The binder covered a mixed polar and hydrophobic surface on a bacterial heme-binding protein. Loops rich in asparagine, glutamine and aspartate offered hydrogen bonds, while neighboring helices and loops presented leucine, valine and isoleucine side chains.

Target sequence: MLGNAKYITLEAAQMMAAAGEAEARKNNWNVAIAILDGGANLILFQKMDDTQLGSIDVAIGKARTAVNFKRPTKAIEELIAGGRAGFLALEGVTPLQGGLPVIVDGKAIGAVGVSGVLSAQDEQVAQAAINALG

Starting binder, a helical miniprotein of 92 residues: SILELIKEYYFYKSFIKIKKDPELFRQYVKSAINESGRKAENLKKEDSELAKKLTKEFKEVEKELKDNYDKASDEELQKIILKYFRVAALTL

Modelled complex:
């Protein structure tokens, strides 16, 4: 039997990115925001002016990691800090707080990744983006 | 720590292609000056020892890059920008 899942439309991704950007602007932060679908394909990427260039690939990698492991990237960062260095051997893992999966009906249908400020602040922006979905 | 090394590696990867183009490199240095000042002001609002340390370090990097922007060669600026990378990597 085939399953059903919701997906993130471009319009939804635009609303999410706008909400994340608004949270960053409220705090005078410059960030990169990446929004990926359930297959970890890029839907939308925004880089605020003057955001450090090191944050571009990191924001995308955080979102990919969050959707592929169906959990916040903080959880993977904590595993590595606690001794599970084997995660570093996996390709495409960005083990830095600031990536959050989009969970609907128990399914990871995409993710948001944010980079440019402190890791908890990156995650705060990512959560604001997710909250735009209501 | 291992996580600090990972952060520096991500930052260095993004820089490699930029340093080969003098015009992009100079634009990058200008952006680093502006963002260092901005981050120092934002981090002053935080109440942690890490934030206090980073505030000081971003102010130092901002001043050093700014004071040398017009008079230093690209090679000299590249040596200064390495300090920026180490500080900025902690804000990934």
């Amino acid at each position: 039997m085939l399953g059903n899942a919701k997906y993130i439309t471009l319009e939804a991704a635009q609303m999410m990115a706008a909400a994340g950007e608004a949270e960053a602007r409220k705090n005078n932060w410059n960030v990169a925001i990446a929004i990926l679908d359930g297959g970890a394909n890029l839907i939308l990427f925004q880089k605020m002016d003057d955001t450090q260039l090191g944050s571009i690939d990191v924001a995308i990698g955080k979102a990919r990691t969050a959707v592929n492991f169906k959990r916040p990237t903080k959880a993977i960062e904590e595993l590595i800090a606690g001794g599970r260095a084997g995660f570093l051997a996996l390709e495409g893992v960005t083990p830095l707080q600031g990536g959050l999966p989009v969970i609907v009906d128990g399914k990871a249908i995409g993710a948001v990744g944010v980079s440019g400020v402190l890791s908890a602040q990156d995650e705060q922006v990512a959560q604001a983006a997710i909250n735009a979905l209501g | 720590s291992i996580l600090e090394l990972i952060k520096e590696y991500y930052f260095y990867k993004s820089f490699i292609k930029i340093k080969k183009d003098p015009e992009l490199f100079r634009q990058y240095v200008k952006s680093a000056i502006n963002e260092s000042g901005r981050k120092a002001e934002n981090l002053k609002k935080e109440d942690s020892e890490l934030a206090k340390k980073l505030t000081k370090e971003f102010k130092e990097v901002e001043k050093e890059l700014k004071d040398n922007y017009d008079k230093a060669s690209d090679e000299e600026l590249q040596k200064i920008i390495l300090k920026y990378f180490r500080v900025a990597a902690l804000t990934l």

The binder's first helix lay across the target's L53, V58, I80, L88 and L96. Its second helix ran past the target's N28, N30, D50, Q52 and L118, and its C-terminal end met the target's K62, S115 and V117. All structures here were computed, and every gain, loss or lack of change was likewise an estimate, not a measurement. Each mutant was made from the best design so far, called the template, and compared with it. Mutated positions always refer to the binder.

## Mutant 1: position 42

With N to Q at position 42, predicted affinity decreased. The asparagine, in the second helix, had hydrogen-bonded to both the side chain and backbone of the target's N28. Glutamine kept the amide but added a methylene, perhaps overreaching these partners. The mutant could not be placed reliably on the target.

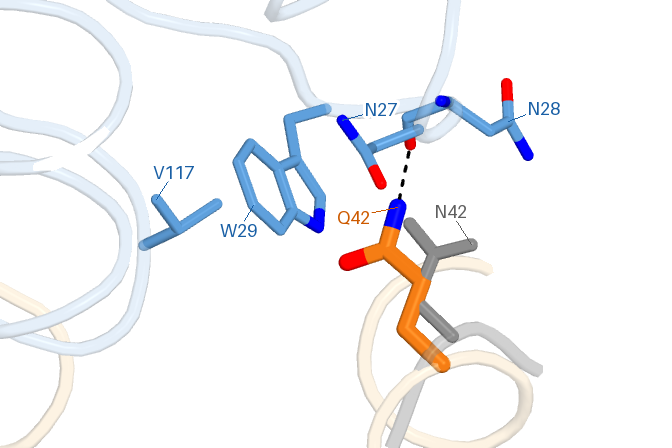
N to Q at position 42 near the target's N28 and W29, with the old side chain gray, the new one orange and target residues blue. Each close-up shows one of several predicted models, with close polar atoms joined by dashes; the text counts only contacts that most of the models share.

## Mutant 2: position 84

Y to W at position 84 was predicted to be tolerated. Both rings, on the fourth helix, only grazed the target's Q52, so the extra aromatic surface apparently had little to bury. Small contact shifts elsewhere brought no net benefit, and the template stayed.

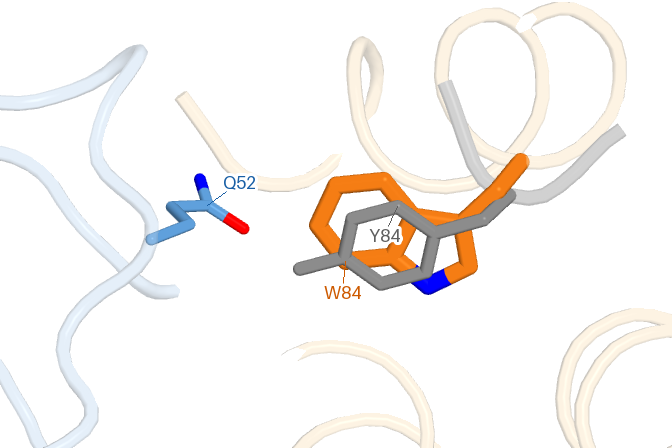
Y to W at position 84 beside the target's Q52.

## Mutant 3: position 3

The modelled interface deteriorated sharply with L to P at position 3. The leucine had rested against the target's I80; the proline mutant had no dependable binding mode. Proline offers less hydrophobic reach and constrains the backbone, and either could have unsettled the start of the first helix.

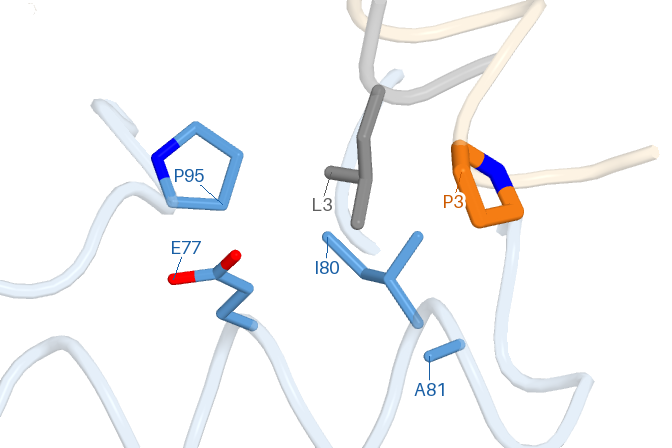
L to P at position 3 near the target's E77, I80 and A81.

## Mutant 4: position 39

K to Y at position 39 was predicted to be harmful. From the second helix, lysine had donated hydrogen bonds to the target's Q52 and the backbone of G116. A rigid phenol probably could not imitate that flexible, charged donor, although the mutant's placement was too uncertain to tell.

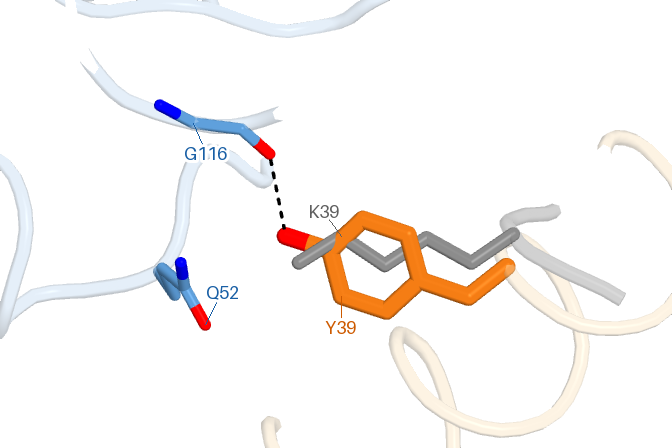
K to Y at position 39 with the target's Q52 and G116.

## Mutant 5: positions 43 and 92

Combining L to M at position 43 with L to Y at position 92 decreased predicted affinity and left the pose unresolved. The binder's L43 had touched the target's L118. Its terminal L92 had nestled against the target's G54, S55 and V58, with backbone hydrogen bonds to K62 and S115. Tyrosine may have crowded that site, but this pair alone could not assign blame.

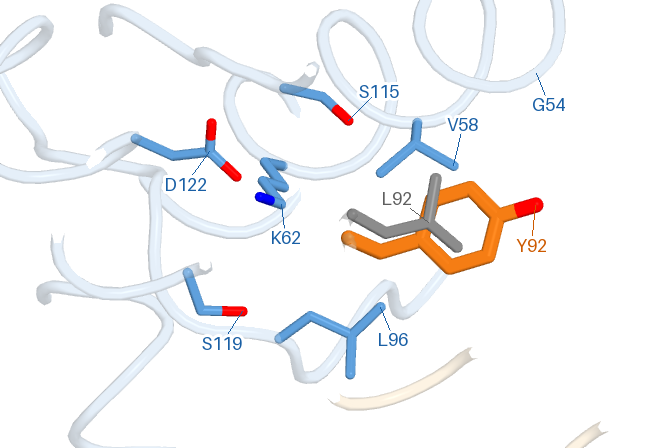
L to Y at position 92 among the target's G54, V58, K62 and S115.

## Mutant 6: positions 38 and 91

R to Q at position 38, together with T to G at position 91, was predicted to be severely damaging. The arginine had hydrogen-bonded to the target's N28, and the threonine to Q52 and, backbone to backbone, V117. No reliable complex emerged. Glutamine's shorter reach, glycine's flexibility and missing hydroxyl, or both could have been responsible.

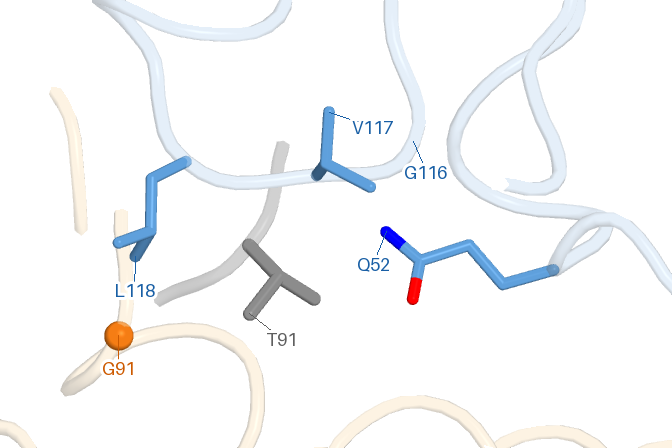
T to G at position 91, laid onto the template's pose, near the target's Q52 and V117.

## Mutant 7: positions 28 and 35

Predicted affinity decreased steeply with Y to I at position 28 and E to H at position 35. On the second helix, the tyrosine had covered the target's L53 and the glutamate had hydrogen-bonded to N30. Both replacements changed shape and polarity, but with the pose in doubt their effects could not be separated.

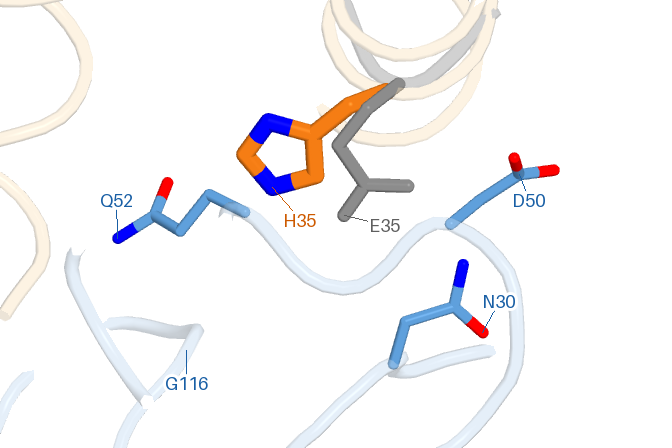
E to H at position 35, laid onto the template's pose, near the target's N30, D50 and Q52.

## Mutant 8: position 43

Alone, L to M at position 43 was predicted to be harmless. Methionine lay against the target's L118 as leucine had, consistent with a contact that accepted either hydrophobic shape. This pointed to the tyrosine at position 92 as the likelier liability in mutant 5. The template was unchanged.

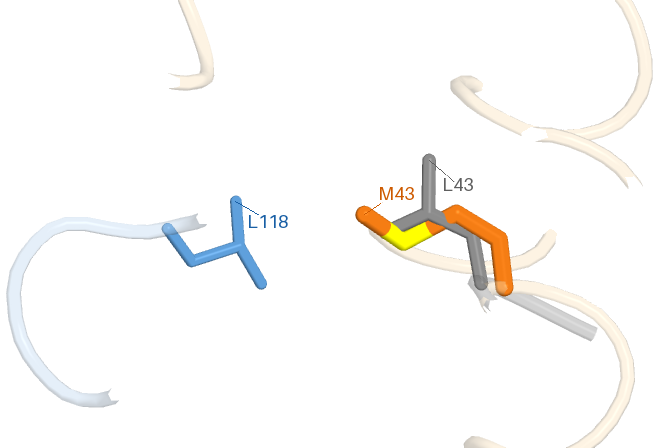
L to M at position 43 against the target's L118.

## Mutant 9: positions 35 and 92

The modelled interface held level with E to M at position 35 and L to I at position 92. Methionine gave up the hydrogen bond to the target's N30 and leaned on D50 and Q52 instead. Isoleucine lost touch with the target's G54 and S55 but kept V58 and the backbone bonds to K62 and S115. New packing may have offset the losses; neither mutation was retained.

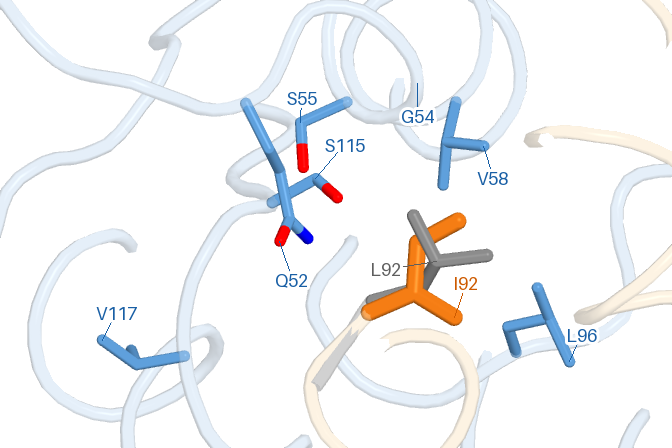
L to I at position 92 near the target's G54, S55, V58 and S115.

## Mutant 10: positions 42 and 91

N to Q at position 42 with T to I at position 91 was predicted to be very harmful, and gave no trustworthy pose. Isoleucine kept threonine's branching but lacked a hydroxyl for the target's Q52. Since the glutamine facing the target's N28 had done less damage alone, the isoleucine probably added to the loss.

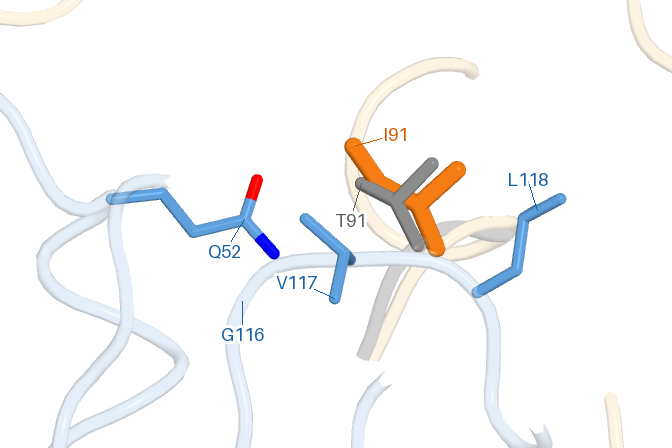
T to I at position 91 beside the target's Q52, G116 and V117.

## Mutant 11: positions 10 and 54

Y to F at position 10 and L to Q at position 54 together made the modelled interface deteriorate badly. The tyrosine, in the first helix, had lain on the target's V58, T94 and L96, while the third-helix leucine scarcely reached L118. One mutation removed a hydroxyl and the other made a hydrophobic position polar. The uncertain pose did not reveal which mattered.

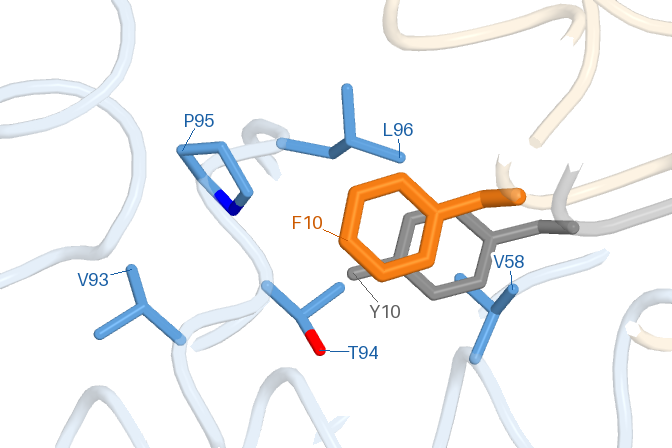
Y to F at position 10 near the target's V58, T94 and L96.

## Mutant 12: position 43

L to K at position 43 was predicted to be damaging, with no dependable placement of the binder. Leucine and methionine had both packed against the target's L118. Lysine resembles methionine in length, so its charge was the likelier problem beside that nonpolar partner.

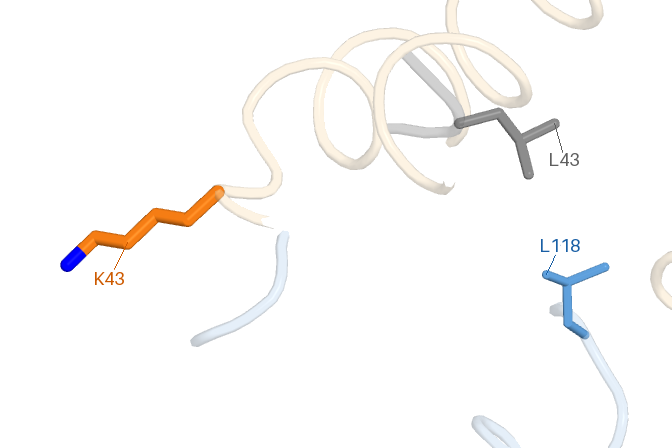
L to K at position 43, laid onto the template's pose, beside the target's L118.

## Mutant 13: position 39

Predicted affinity decreased with K to L at position 39, and the pose became uncertain. Leucine's side chain could not hydrogen-bond to the target's Q52 or G116. With both an aromatic and an aliphatic replacement faring poorly, lysine's amino group seemed to be the important feature.

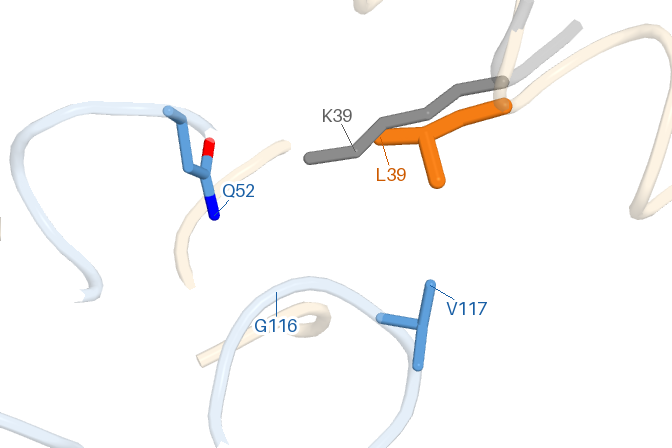
K to L at position 39 near the target's Q52, G116 and V117.

## Mutant 14: position 69

The modelled interface improved with Y to F at position 69, and this mutant became the template. Neither residue, in the third helix, made steady contact with the target. A salt bridge appeared elsewhere, between the binder's K13 and the target's D57, but the contacts did not explain how removing a distant hydroxyl favored it.

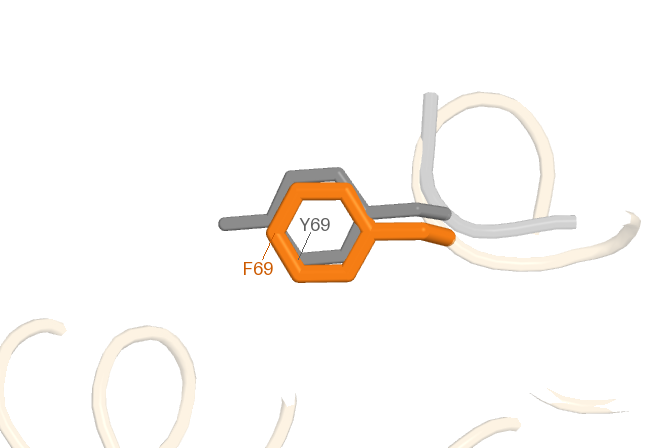
Y to F at position 69, with no target residue close enough to be drawn.

## Mutant 15: position 42

On the new template, N to Q at position 42 was predicted to be harmful. Glutamine kept the hydrogen bond to the backbone of the target's N28 but lost the one to its side chain. The binder's S14, S31 and E35 also lost hydrogen bonds, suggesting that the longer amide disturbed the fit beyond its own site.

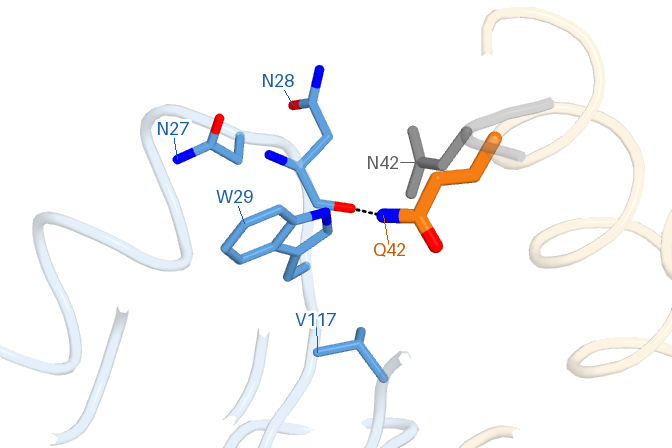
N to Q at position 42 near the target's N27, N28 and W29.

## Mutant 16: positions 10 and 19

Predicted affinity increased greatly with Y to F at position 10 and K to A at position 19, and both were carried forward. Phenylalanine stayed on the target's V58 and T94, giving up contact with D57 and the hydrogen bond to T94 that tyrosine made in this template. Position 19 had no steady partner before or after.

The first helix seemed to resettle: the binder's I2, L3 and I6 gained contacts with the target's I80, E77 and P95, respectively, while its F11 and S14 lost theirs. Neither mutation could be credited alone, but the result cast suspicion on the glutamine at position 54 in mutant 11.

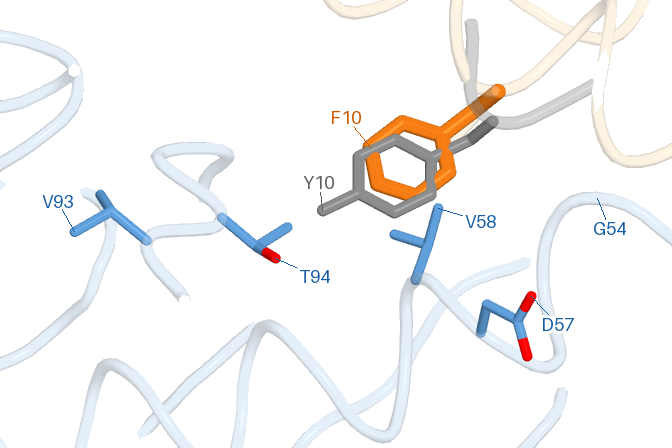
Y to F at position 10 near the target's D57, V58 and T94.

## Mutant 17: positions 10 and 39

F to M at position 10 with K to Y at position 39 was predicted to be highly damaging. The pair removed the ring lying on the target's V58 and T94 and the amino group bonded to Q52 and G116, leaving no credible pose. The tyrosine had already been unfavorable alone, so methionine's share remained unclear.

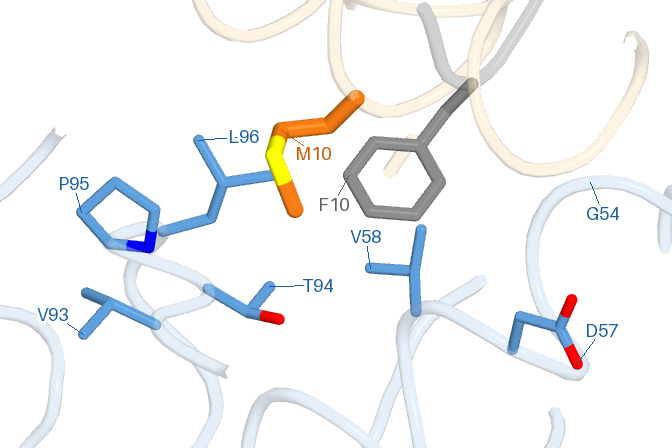
F to M at position 10 near the target's V58, T94 and L96.

## Mutant 18: positions 35 and 90

E to D at position 35 with L to E at position 90 was predicted to be advantageous, and the pair entered the template. The shorter aspartate lost the hydrogen bond to the target's N30 and only brushed D50 and Q52. Position 90 remained at the fringe of the target's L118. Elsewhere, the binder's N34 reached the target's D50, and its T91 traded a backbone hydrogen bond to Q52 for one to G116. The benefit may therefore have been indirect, and neither mutation was tested alone.

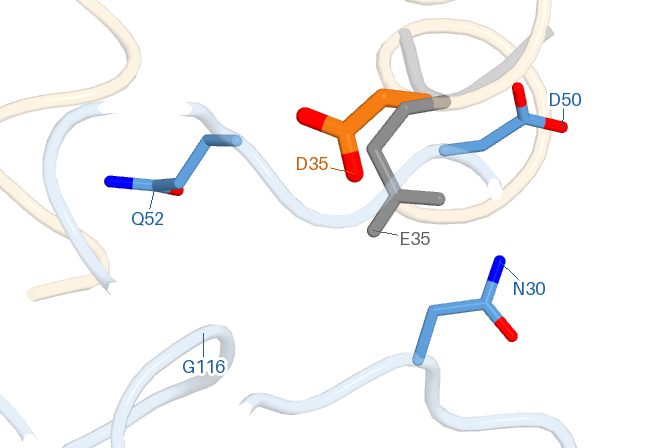
E to D at position 35 near the target's N30, D50 and Q52.

## Mutant 19: positions 3 and 42

With L to A at position 3 and N to K at position 42, the modelled interface deteriorated severely and the pose could not be established. Alanine was probably too short to replace leucine against the target's E77, and lysine could not reproduce an amide's hydrogen bonding to N28. Both positions had been sensitive before, so either could have contributed.

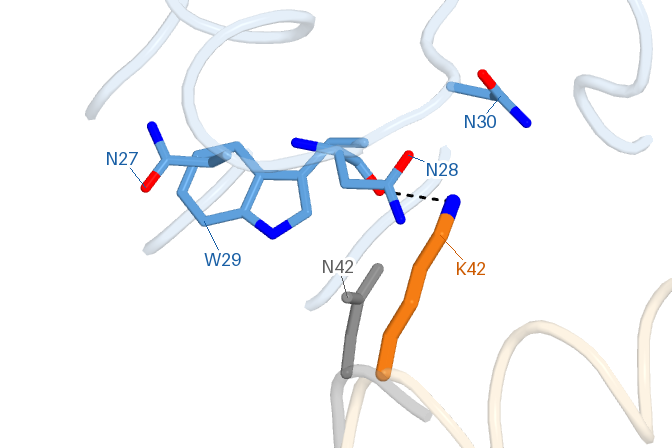
N to K at position 42 near the target's N27, N28 and N30.

## The resulting design

Mutant 18 was the best overall, with a confidently modelled interface predicted to be far better than the starting one. It carried Y to F at positions 10 and 69, K to A at 19, E to D at 35 and L to E at 90.

Final sequence: SILELIKEYFFYKSFIKIAKDPELFRQYVKSAINDSGRKAENLKKEDSELAKKLTKEFKEVEKELKDNFDKASDEELQKIILKYFRVAAETL

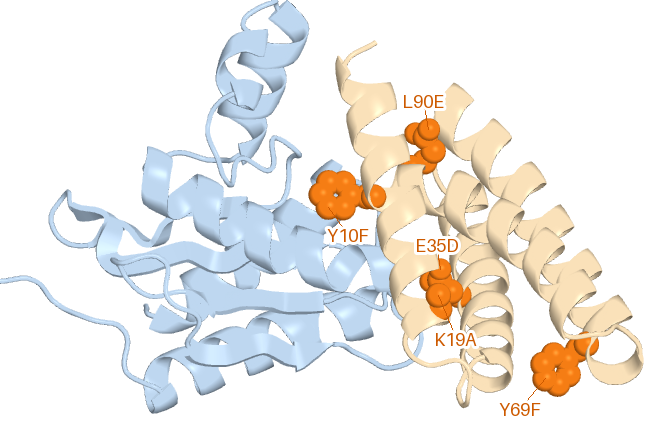
The final complex, with the target pale blue, the binder pale orange and side chains that differ from the start as orange spheres.

## What the target favored

The predictions favored a nonpolar face on the first helix, with the binder's I2, L3, I6 and F10 spread over the target's I80, L88, E77, P95 and V58. Beside it, the binder's K13 and K17 formed salt bridges with the target's D57, though neither was varied.

Along the second helix, the predictions favored polar groups of the right reach. The clearest cases were asparagine at position 42 for the target's N28, and lysine at 39 for Q52 and G116. The binder's S31, N34 and R38 extended this network to the target's D50 and N28. Position 43 suited leucine or methionine against the target's L118, while position 35 was more accommodating. At the C-terminus, the models favored threonine at 91 and leucine or isoleucine at 92, with the binder's backbone bonded to the target's K62, S115, G116 and V117.

The changes to avoid, by these predictions, were proline at position 3, tyrosine or leucine at 39, a longer side chain at 42 and lysine at 43. Paired mutations also cautioned, less firmly, against glutamine at 54, losing the threonine at 91 and placing a bulky ring at 92.